A nanobody against a cellobiose porter IIA component

The starting design is a nanobody (VHH) that sits against a mostly helical face of its target, the PTS family cellobiose porter component IIA from the Terrabacteria group. All structures and binding effects described here are computed, not measured.

Target sequence: MDGLELVAFQIISSVGTARSCYIEAIQEAKNGNFDTAHSLIKEGEENYVTGHHAHAELIQKEANEENIPFSLILMHAEDQLMSAEAFKIIAEEFIEIHQQLQQ

Starting design: EVQLVESGGGLVQPGGSLRLSCAASGFTGDFYSEAWYRQAPGKGRELVAGILLDVFPAYADSVKGRFTISRDNAKNTLYLQMNSLRPEDTAVYYCAARVYRRTTSRGRASYWGQGTLVTVSS

Predicted complex (target, then binder):
Amino acid sequence: MDGLELVAFQIISSVGTARSCYIEAIQEAKNGNFDTAHSLIKEGEENYVTGHHAHAELIQKEANEENIPFSLILMHAEDQLMSAEAFKIIAEEFIEIHQQLQQ
Amino acid sequence: EVQLVESGGGLVQPGGSLRLSCAASGFTGDFYSEAWYRQAPGKGRELVAGILLDVFPAYADSVKGRFTISRDNAKNTLYLQMNSLRPEDTAVYYCAARVYRRTTSRGRASYWGQGTLVTVSS
């Protein structure tokens, strides 16, 4: 079982990649590249799952009354999770909107 | 296109040291995260050490205190200094890098090197 620093790194890195994929999907949709945009959503989801699982393990430890020290790096992991979730929803909506505009 | 090339692997006796290098080319921005993974024969690939934003290093418990991850921004090169090597450190070591944003529409969010073999045997 790896320490909290490596878990935080894993969350931030993989979820940050997911967020980047979602933001790029919006740009591809703006350019009419909808197959590419959907591929980016899928790539983002694959990366998000990795970070979400690592985060869920931390939540389980805290629920079992293990001491999870508060730190800025863990807070950053949380902000990346929230941001990635938000951008997935936003990207899916923008893909739909741009598809309708092409009709 | 981003390319990551590892070097510095080899055969070393237990207790010895090696320094792995991962030179990056084809990227004009900063990597968001960089990491070393390893894969021993018959095992899955495991995260060994990572560095976030060039300021926050993190290590697997199995290497903490023995390995040090660092970066030379001028050479755009990631390092792994491995001290007090043990036979269980024998593996192919891979560097990986992730970008916060793709630099082109056809670039990937993450990149891997080809691997460099480290063998620790008496």
């Amino acid at each position: 079982m790896d320490g909290l620093e490596l878990v935080a790194f894993q969350i931030i890195s993989s979820v940050g990649t997911a967020r980047s994929c979602y933001i790029e999907a919006i740009q591809e949709a703006k350019n009419g590249n909808f197959d590419t945009a959907h591929s980016l959503i899928k790539e983002g989801e694959e990366n998000y799952v990795t970070g979400h699982h690592a985060h869920a393990e931390l939540i389980q430890k805290e629920a079992n009354e293990e001491n999870i020290p508060f730190s800025l790096i863990l807070m950053h992991a949380e902000d990346q999770l929230m941001s990635a979730e938000a951008f997935k929803i936003i990207a899916e909506e923008f893909i739909e909107i741009h598809q309708q505009l092409q009709q | 296109e981003v390319q990551l090339v590892e070097s510095g692997g080899g055969l070393v006796q237990p207790g010895g040291s090696l320094r792995l290098s991962c030179a990056a080319s084809g990227f004009t921005g900063d990597f968001y995260s960089e990491a070393w993974y390893r894969q021993a024969p018959g095992k899955g690939r495991e995260l060994v050490a990572g560095i976030l934003l060039d300021v926050f290093p993190a290590y697997a418990d199995s290497v903490k205190g023995r390995f040090t991850i660092s970066r030379d921004n001028a050479k755009n090169t990631l390092y792994l200094q491995m001290n007090s090597l043990r036979p269980e450190d024998t593996a192919v070591y891979y560097c990986a890098a992730r970008v916060y944003r793709r630099t082109t529409s056809r670039g990937r969010a993450s990149y891997w090197g080809q691997g460099t073999l480290v063998t620790v045997s008496s």

Numbering is sequential along each chain. Binder residues S33, A35, L47 and L52 gather around target F9, while F56 rests on target I73. Binder Y32 hydrogen-bonds to target H76, and in CDR3, R98 bonds to target S13 and T17, and Y100 to target R19. Each round mutates the parent sequence, meaning the best binder so far.

In round 1, Y32K with L52T is predicted to be very detrimental to binding. In the parent sequence both residues lie against target I12, and L52 also meets target F9 and I73. The variant cannot be placed reliably, perhaps because charged and polar replacements suit this greasy patch poorly.

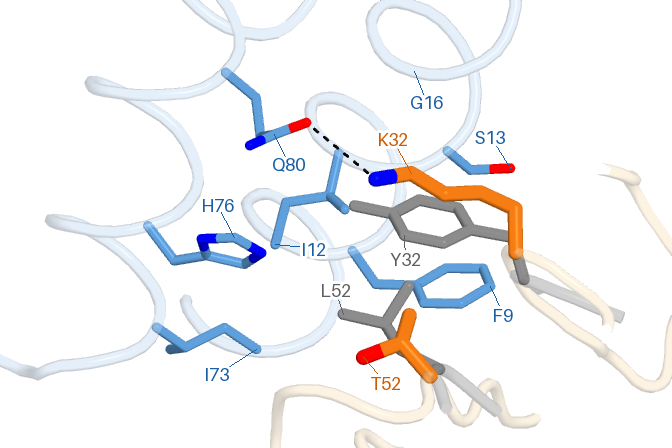
Y32K and L52T near target F9, I12 and H76, with old side chains gray, new ones orange and target residues blue. Each close-up shows one of several predicted models, with close polar atoms joined by dashes; the text follows the consensus of the predictions, so the two can differ.

Carrying Y32S, L52M and R102H, the round 2 binder is predicted to bind worse than the parent sequence. Methionine keeps leucine's partners, but the small serine loses target I12 and H76. Binder H102 only grazes target R19, and Y100 loses its bond there. The missing ring at 32 is a plausible cause, though not an isolated one.

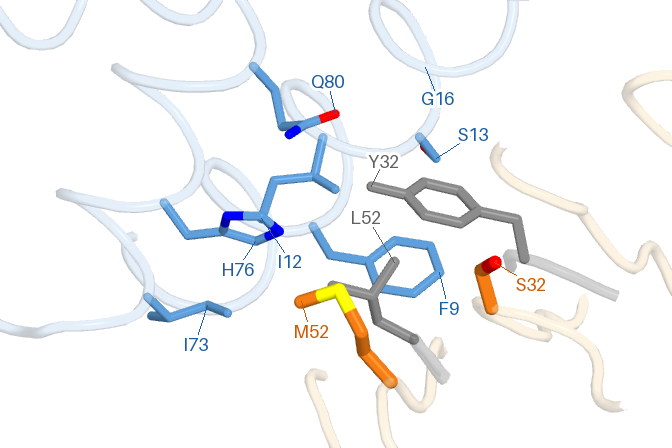
L52M and Y32S beside target F9, I12, I73 and H76.

In round 3, L52K with A109D is computed to be very harmful to binding, and no dependable pose emerges. Binder A109 has no steady contact to lose, so suspicion falls on placing lysine's charge among target F9, I12 and I73, although the aspartate may contribute.

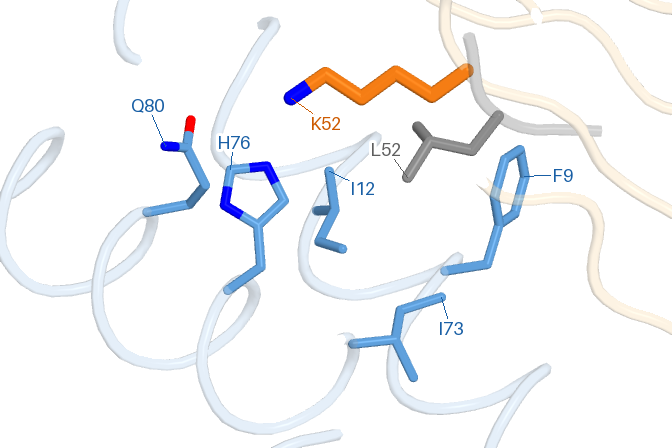
L52K with target F9, I12 and I73.

Relative to the parent sequence, R98Q in round 4 is expected to bind about the same. Glutamine trades arginine's bonds for one to the backbone of target S13. The pose shifts, and binder Y100 leaves target R19 while binder R108 bonds to target S20 and Q80, so gains may offset losses.

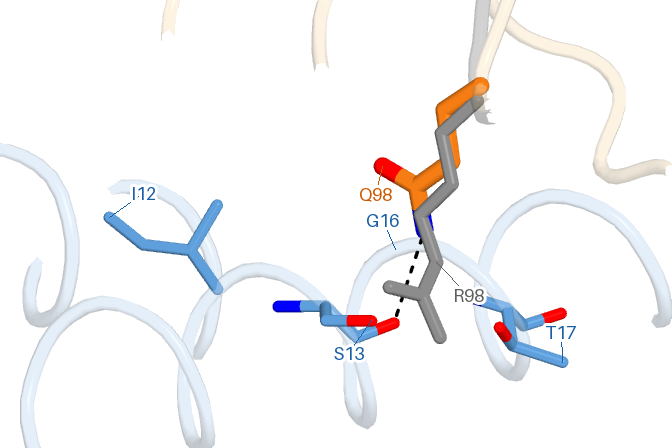
R98Q near target S13 and T17, with the old binder laid onto the new pose.

In round 5, the modelled interaction suffers with Y32A, F56I and Y100F. Alanine gives up target I12 and H76, isoleucine scarcely reaches target I73, and phenylalanine lacks a hydroxyl to offer target R19. A new salt bridge from binder K64 to target E5 apparently cannot compensate.

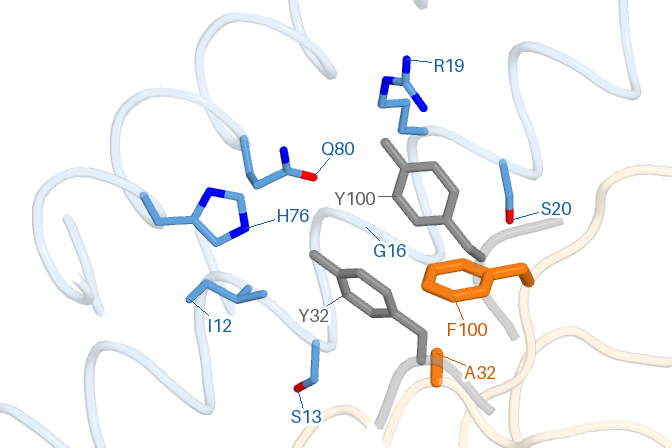
Y100F and Y32A with target I12, R19 and H76.

For round 6, Y32F, L52V and Y59D are predicted to be strongly detrimental. With no trustworthy pose, the reasons are guesses: Y32F removes a hydroxyl near target H76, L52V shortens the side chain on target F9, and Y59D puts a charge near target L6.

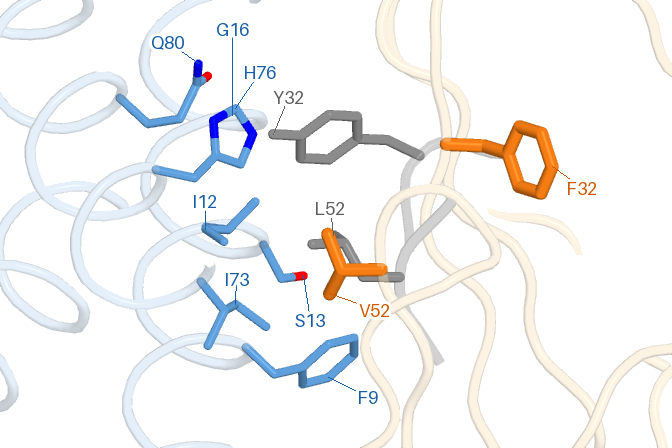
L52V and Y32F beside target F9, I12 and H76.

Carrying Y32R, G50E and R101S, the round 7 binder is expected to bind far worse, and its placement is uncertain. Binder R101 only brushes target S20 and E24 beforehand. Likelier problems are the lost tyrosine and a glutamate crowded against target F9, where glycine needs almost no room.

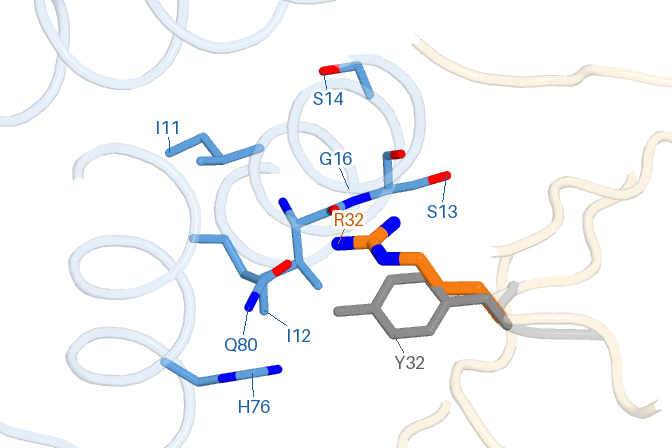
Y32R near target I12, S13 and H76, with the variant laid onto the earlier pose.

In round 8, Y59F, R98Q and A109R are computed to be inconsequential for binding. Binder F59 still skims target L6, Q98 bonds to target S13 and T17, and R109 just reaches target S20. As in round 4, the pose shifts, exchanging binder Y100's contacts for new ones from R108.

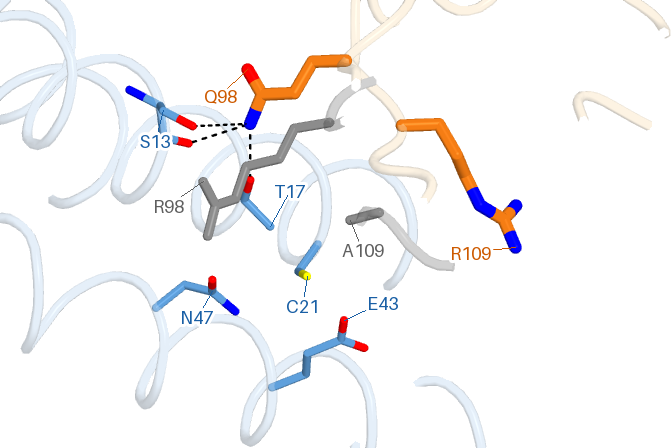
R98Q and A109R with target S13, T17 and E43.

The predicted interaction suffers in round 9 with Y32K and E34M. Lysine lies along target I12 and G16 but loses the bond to H76, while position 34 stays marginal. Bonds from CDR3 to target T17 and R19 also vanish. The drop is milder than in round 1, hinting that L52T adds to the damage there.

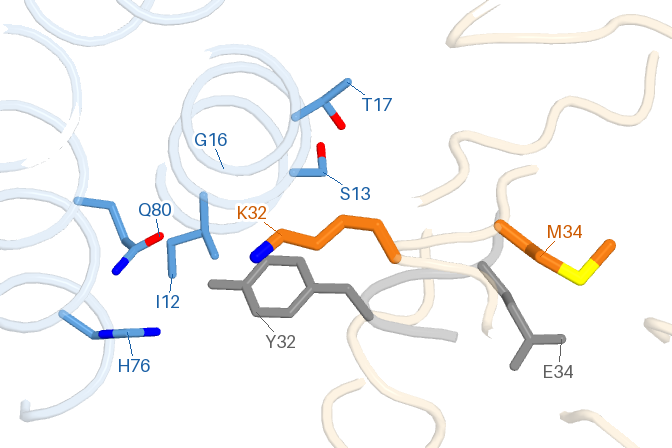
Y32K and E34M near target I12, G16 and H76.

In round 10, R98N with Y100Q leaves the modelled interaction essentially unaffected. Asparagine preserves the hydrogen bonds to target S13 and T17, while glutamine loses its hold on target R19. That contact therefore looks dispensable, and the starting design remains the parent sequence.

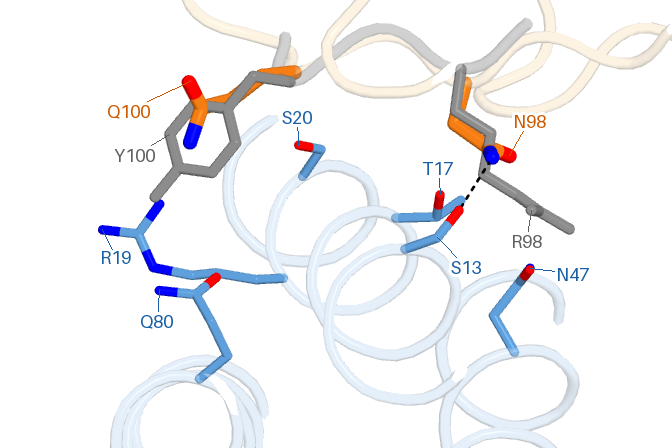
R98N and Y100Q with target S13, T17 and R19.

In round 11, L53E, Y59V and R102Y are predicted to be beneficial, and all are carried forward. Position 53 stays off the target and 59 stays peripheral, but Y102 settles on target I23, where arginine has no steady contact. An aromatic ring on an exposed hydrophobic side chain is the likeliest gain, though it is not tested alone. Binder Y32 also exchanges its bond to target H76 for contacts with S13 and G16.

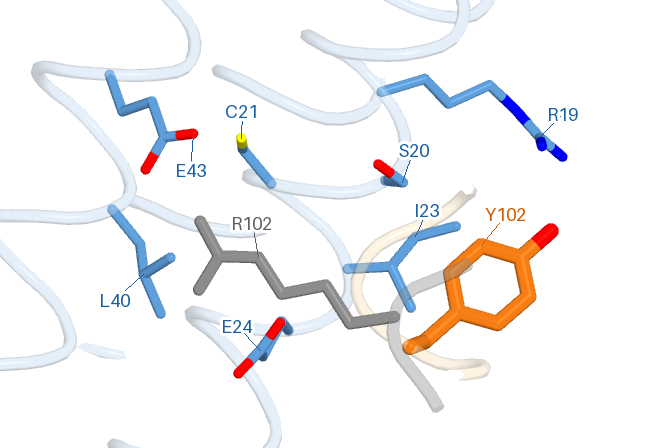
R102Y beside target S20, I23 and E24.

Carrying R98N, the round 12 binder is predicted to bind worse than the new parent sequence. Arginine now bonds to target S13, T17 and N47, and the shorter asparagine keeps only S13. Binder Y100 and R101 lose packing too. A mutation tolerated in round 10 can thus be costly in another background.

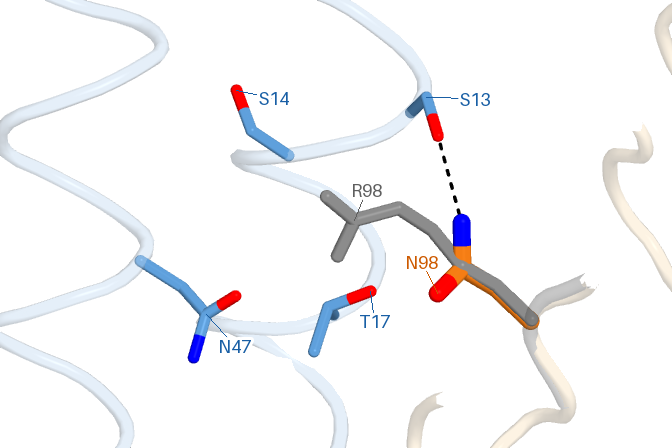
R98N with target S13, T17 and N47.

In round 13, V55W with A109N is computed to benefit binding, and both join the parent sequence. Where alanine hardly reaches, asparagine rests on target T17 and hydrogen-bonds to target E43, a natural partner for an amide. Tryptophan adds a faint touch on target I73. The contacts point to N109, but either mutation could contribute.

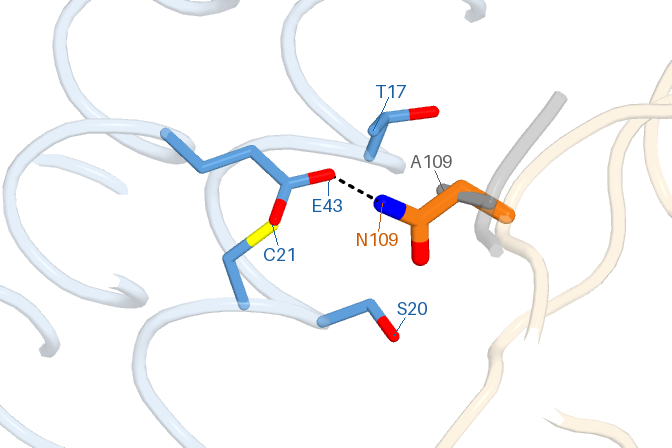
A109N near target T17 and E43.

Relative to the parent sequence, round 14's R101P, Y102Q and N109Y variant is expected to bind far worse. Proline removes arginine's salt bridges to target E24 and E43 and its backbone bond to target S20. Glutamine abandons target S20 and I23. Binder Y109 finds target C21 and E24, seemingly too little to replace the lost charge pairing and packing.

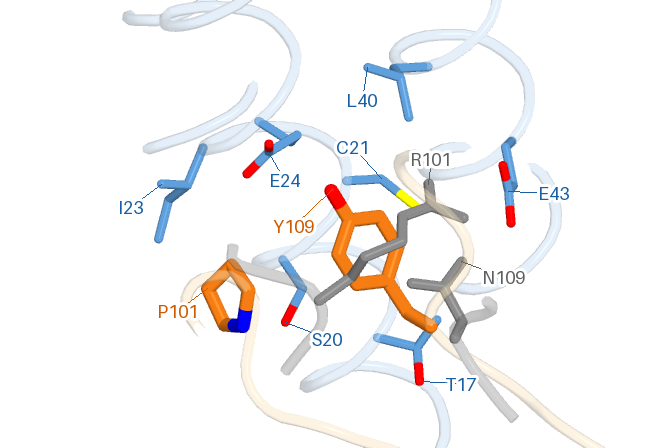
N109Y and R101P with target S20, C21, E24 and E43.

With Y32F and L52I in round 15, the predicted interaction is about unchanged, and neither is kept. Phenylalanine loses tyrosine's hydrogen bonds but still covers target S13 and G16, and isoleucine retains target F9 and I12. Binder W55 and F56 gain packing. The ring at 32 may matter more than its hydroxyl.

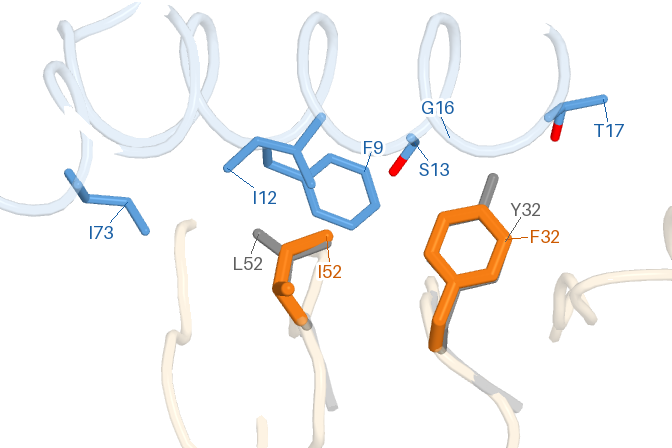
Y32F and L52I beside target F9, I12, S13 and G16.

In round 16, G50Y with F56Y is predicted to be severely detrimental, leaving no credible pose. In the parent sequence, G50 lies by target L6 and F9, and F56 leans on target E5 and I73. A whole ring replacing glycine probably obstructs this close approach, though the added hydroxyl at 56 cannot be cleared of blame.

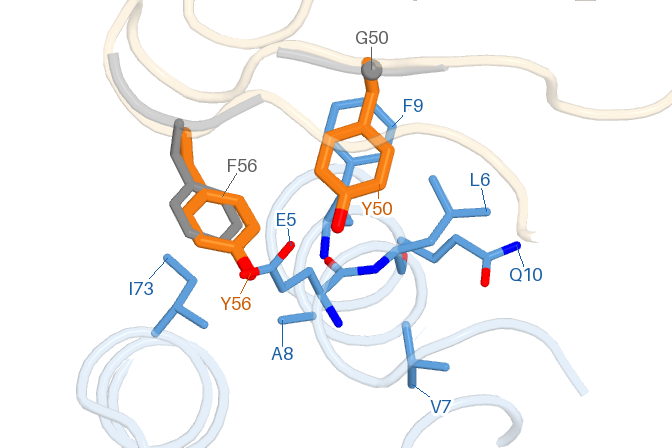
G50Y and F56Y near target E5, L6, F9 and I73, with the variant laid onto the earlier pose.

Carrying P57A, the round 17 binder is predicted to bind better and becomes the parent sequence. Proline and alanine both merely graze target E5, but binder W55 now presses against target I73 and H76. The benefit seems indirect: removing proline's backbone constraint may let CDR2 seat its tryptophan.

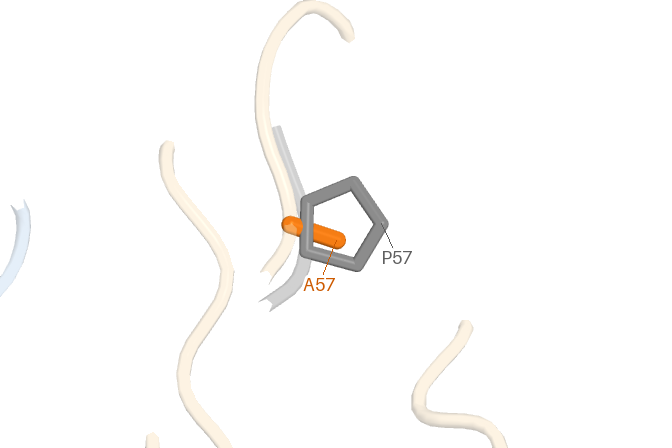
P57A, with no target residue close enough to be drawn.

In round 18, G50S with R101I is computed to be very harmful, and the variant has no reliable placement. Isoleucine cannot form arginine's salt bridges with target E24 and E43, and even serine may crowd target L6 and F9. Their separate costs are unknown.

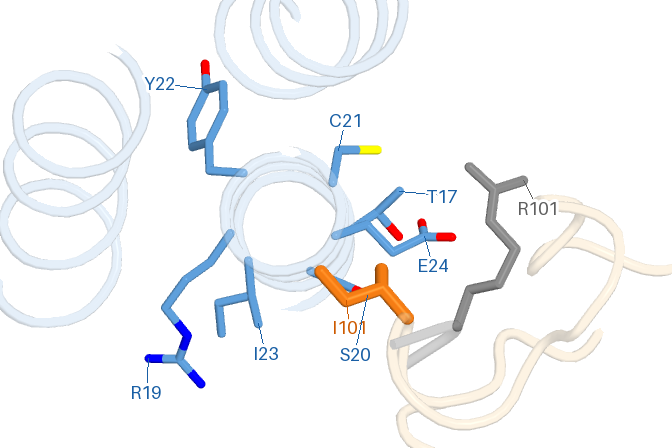
R101I near target S20 and E24, with the variant laid onto the earlier pose.

The best design overall comes from round 17. It carries L53E, V55W, P57A, Y59V, R102Y and A109N, has a confidently modelled interface, and is predicted to bind far better than the start.

Final design: EVQLVESGGGLVQPGGSLRLSCAASGFTGDFYSEAWYRQAPGKGRELVAGILEDWFAAVADSVKGRFTISRDNAKNTLYLQMNSLRPEDTAVYYCAARVYRYTTSRGRNSYWGQGTLVTVSS

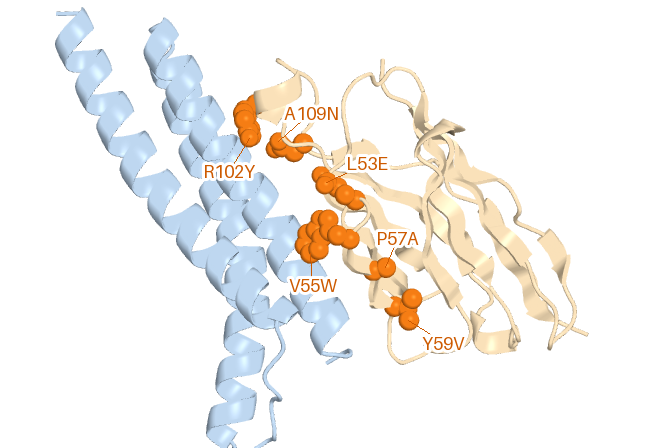
The whole final complex, with the target pale blue, the binder pale orange and side chains that differ from the start as orange spheres.

Against this target, the predictions favor hydrophobic cover for target L6, F9, I12 and I73, supplied by binder A35, L47, W55, F56 and leucine or isoleucine at 52. They prefer alanine to proline at 57, and an aromatic ring at 32 over target S13 and G16. In CDR3 they favor a long hydrogen-bond donor at 98 for target T17, a positive charge at 101 for target E24 and E43, an aromatic at 102 for target I23, and a small amide at 109 for target E43.

The predictions argue against polar or charged residues at binder position 52, losing the ring at 32, replacing glycine at 50, and removing arginine at 101. Those warnings all come from combined mutations, so each is an inference about its own position.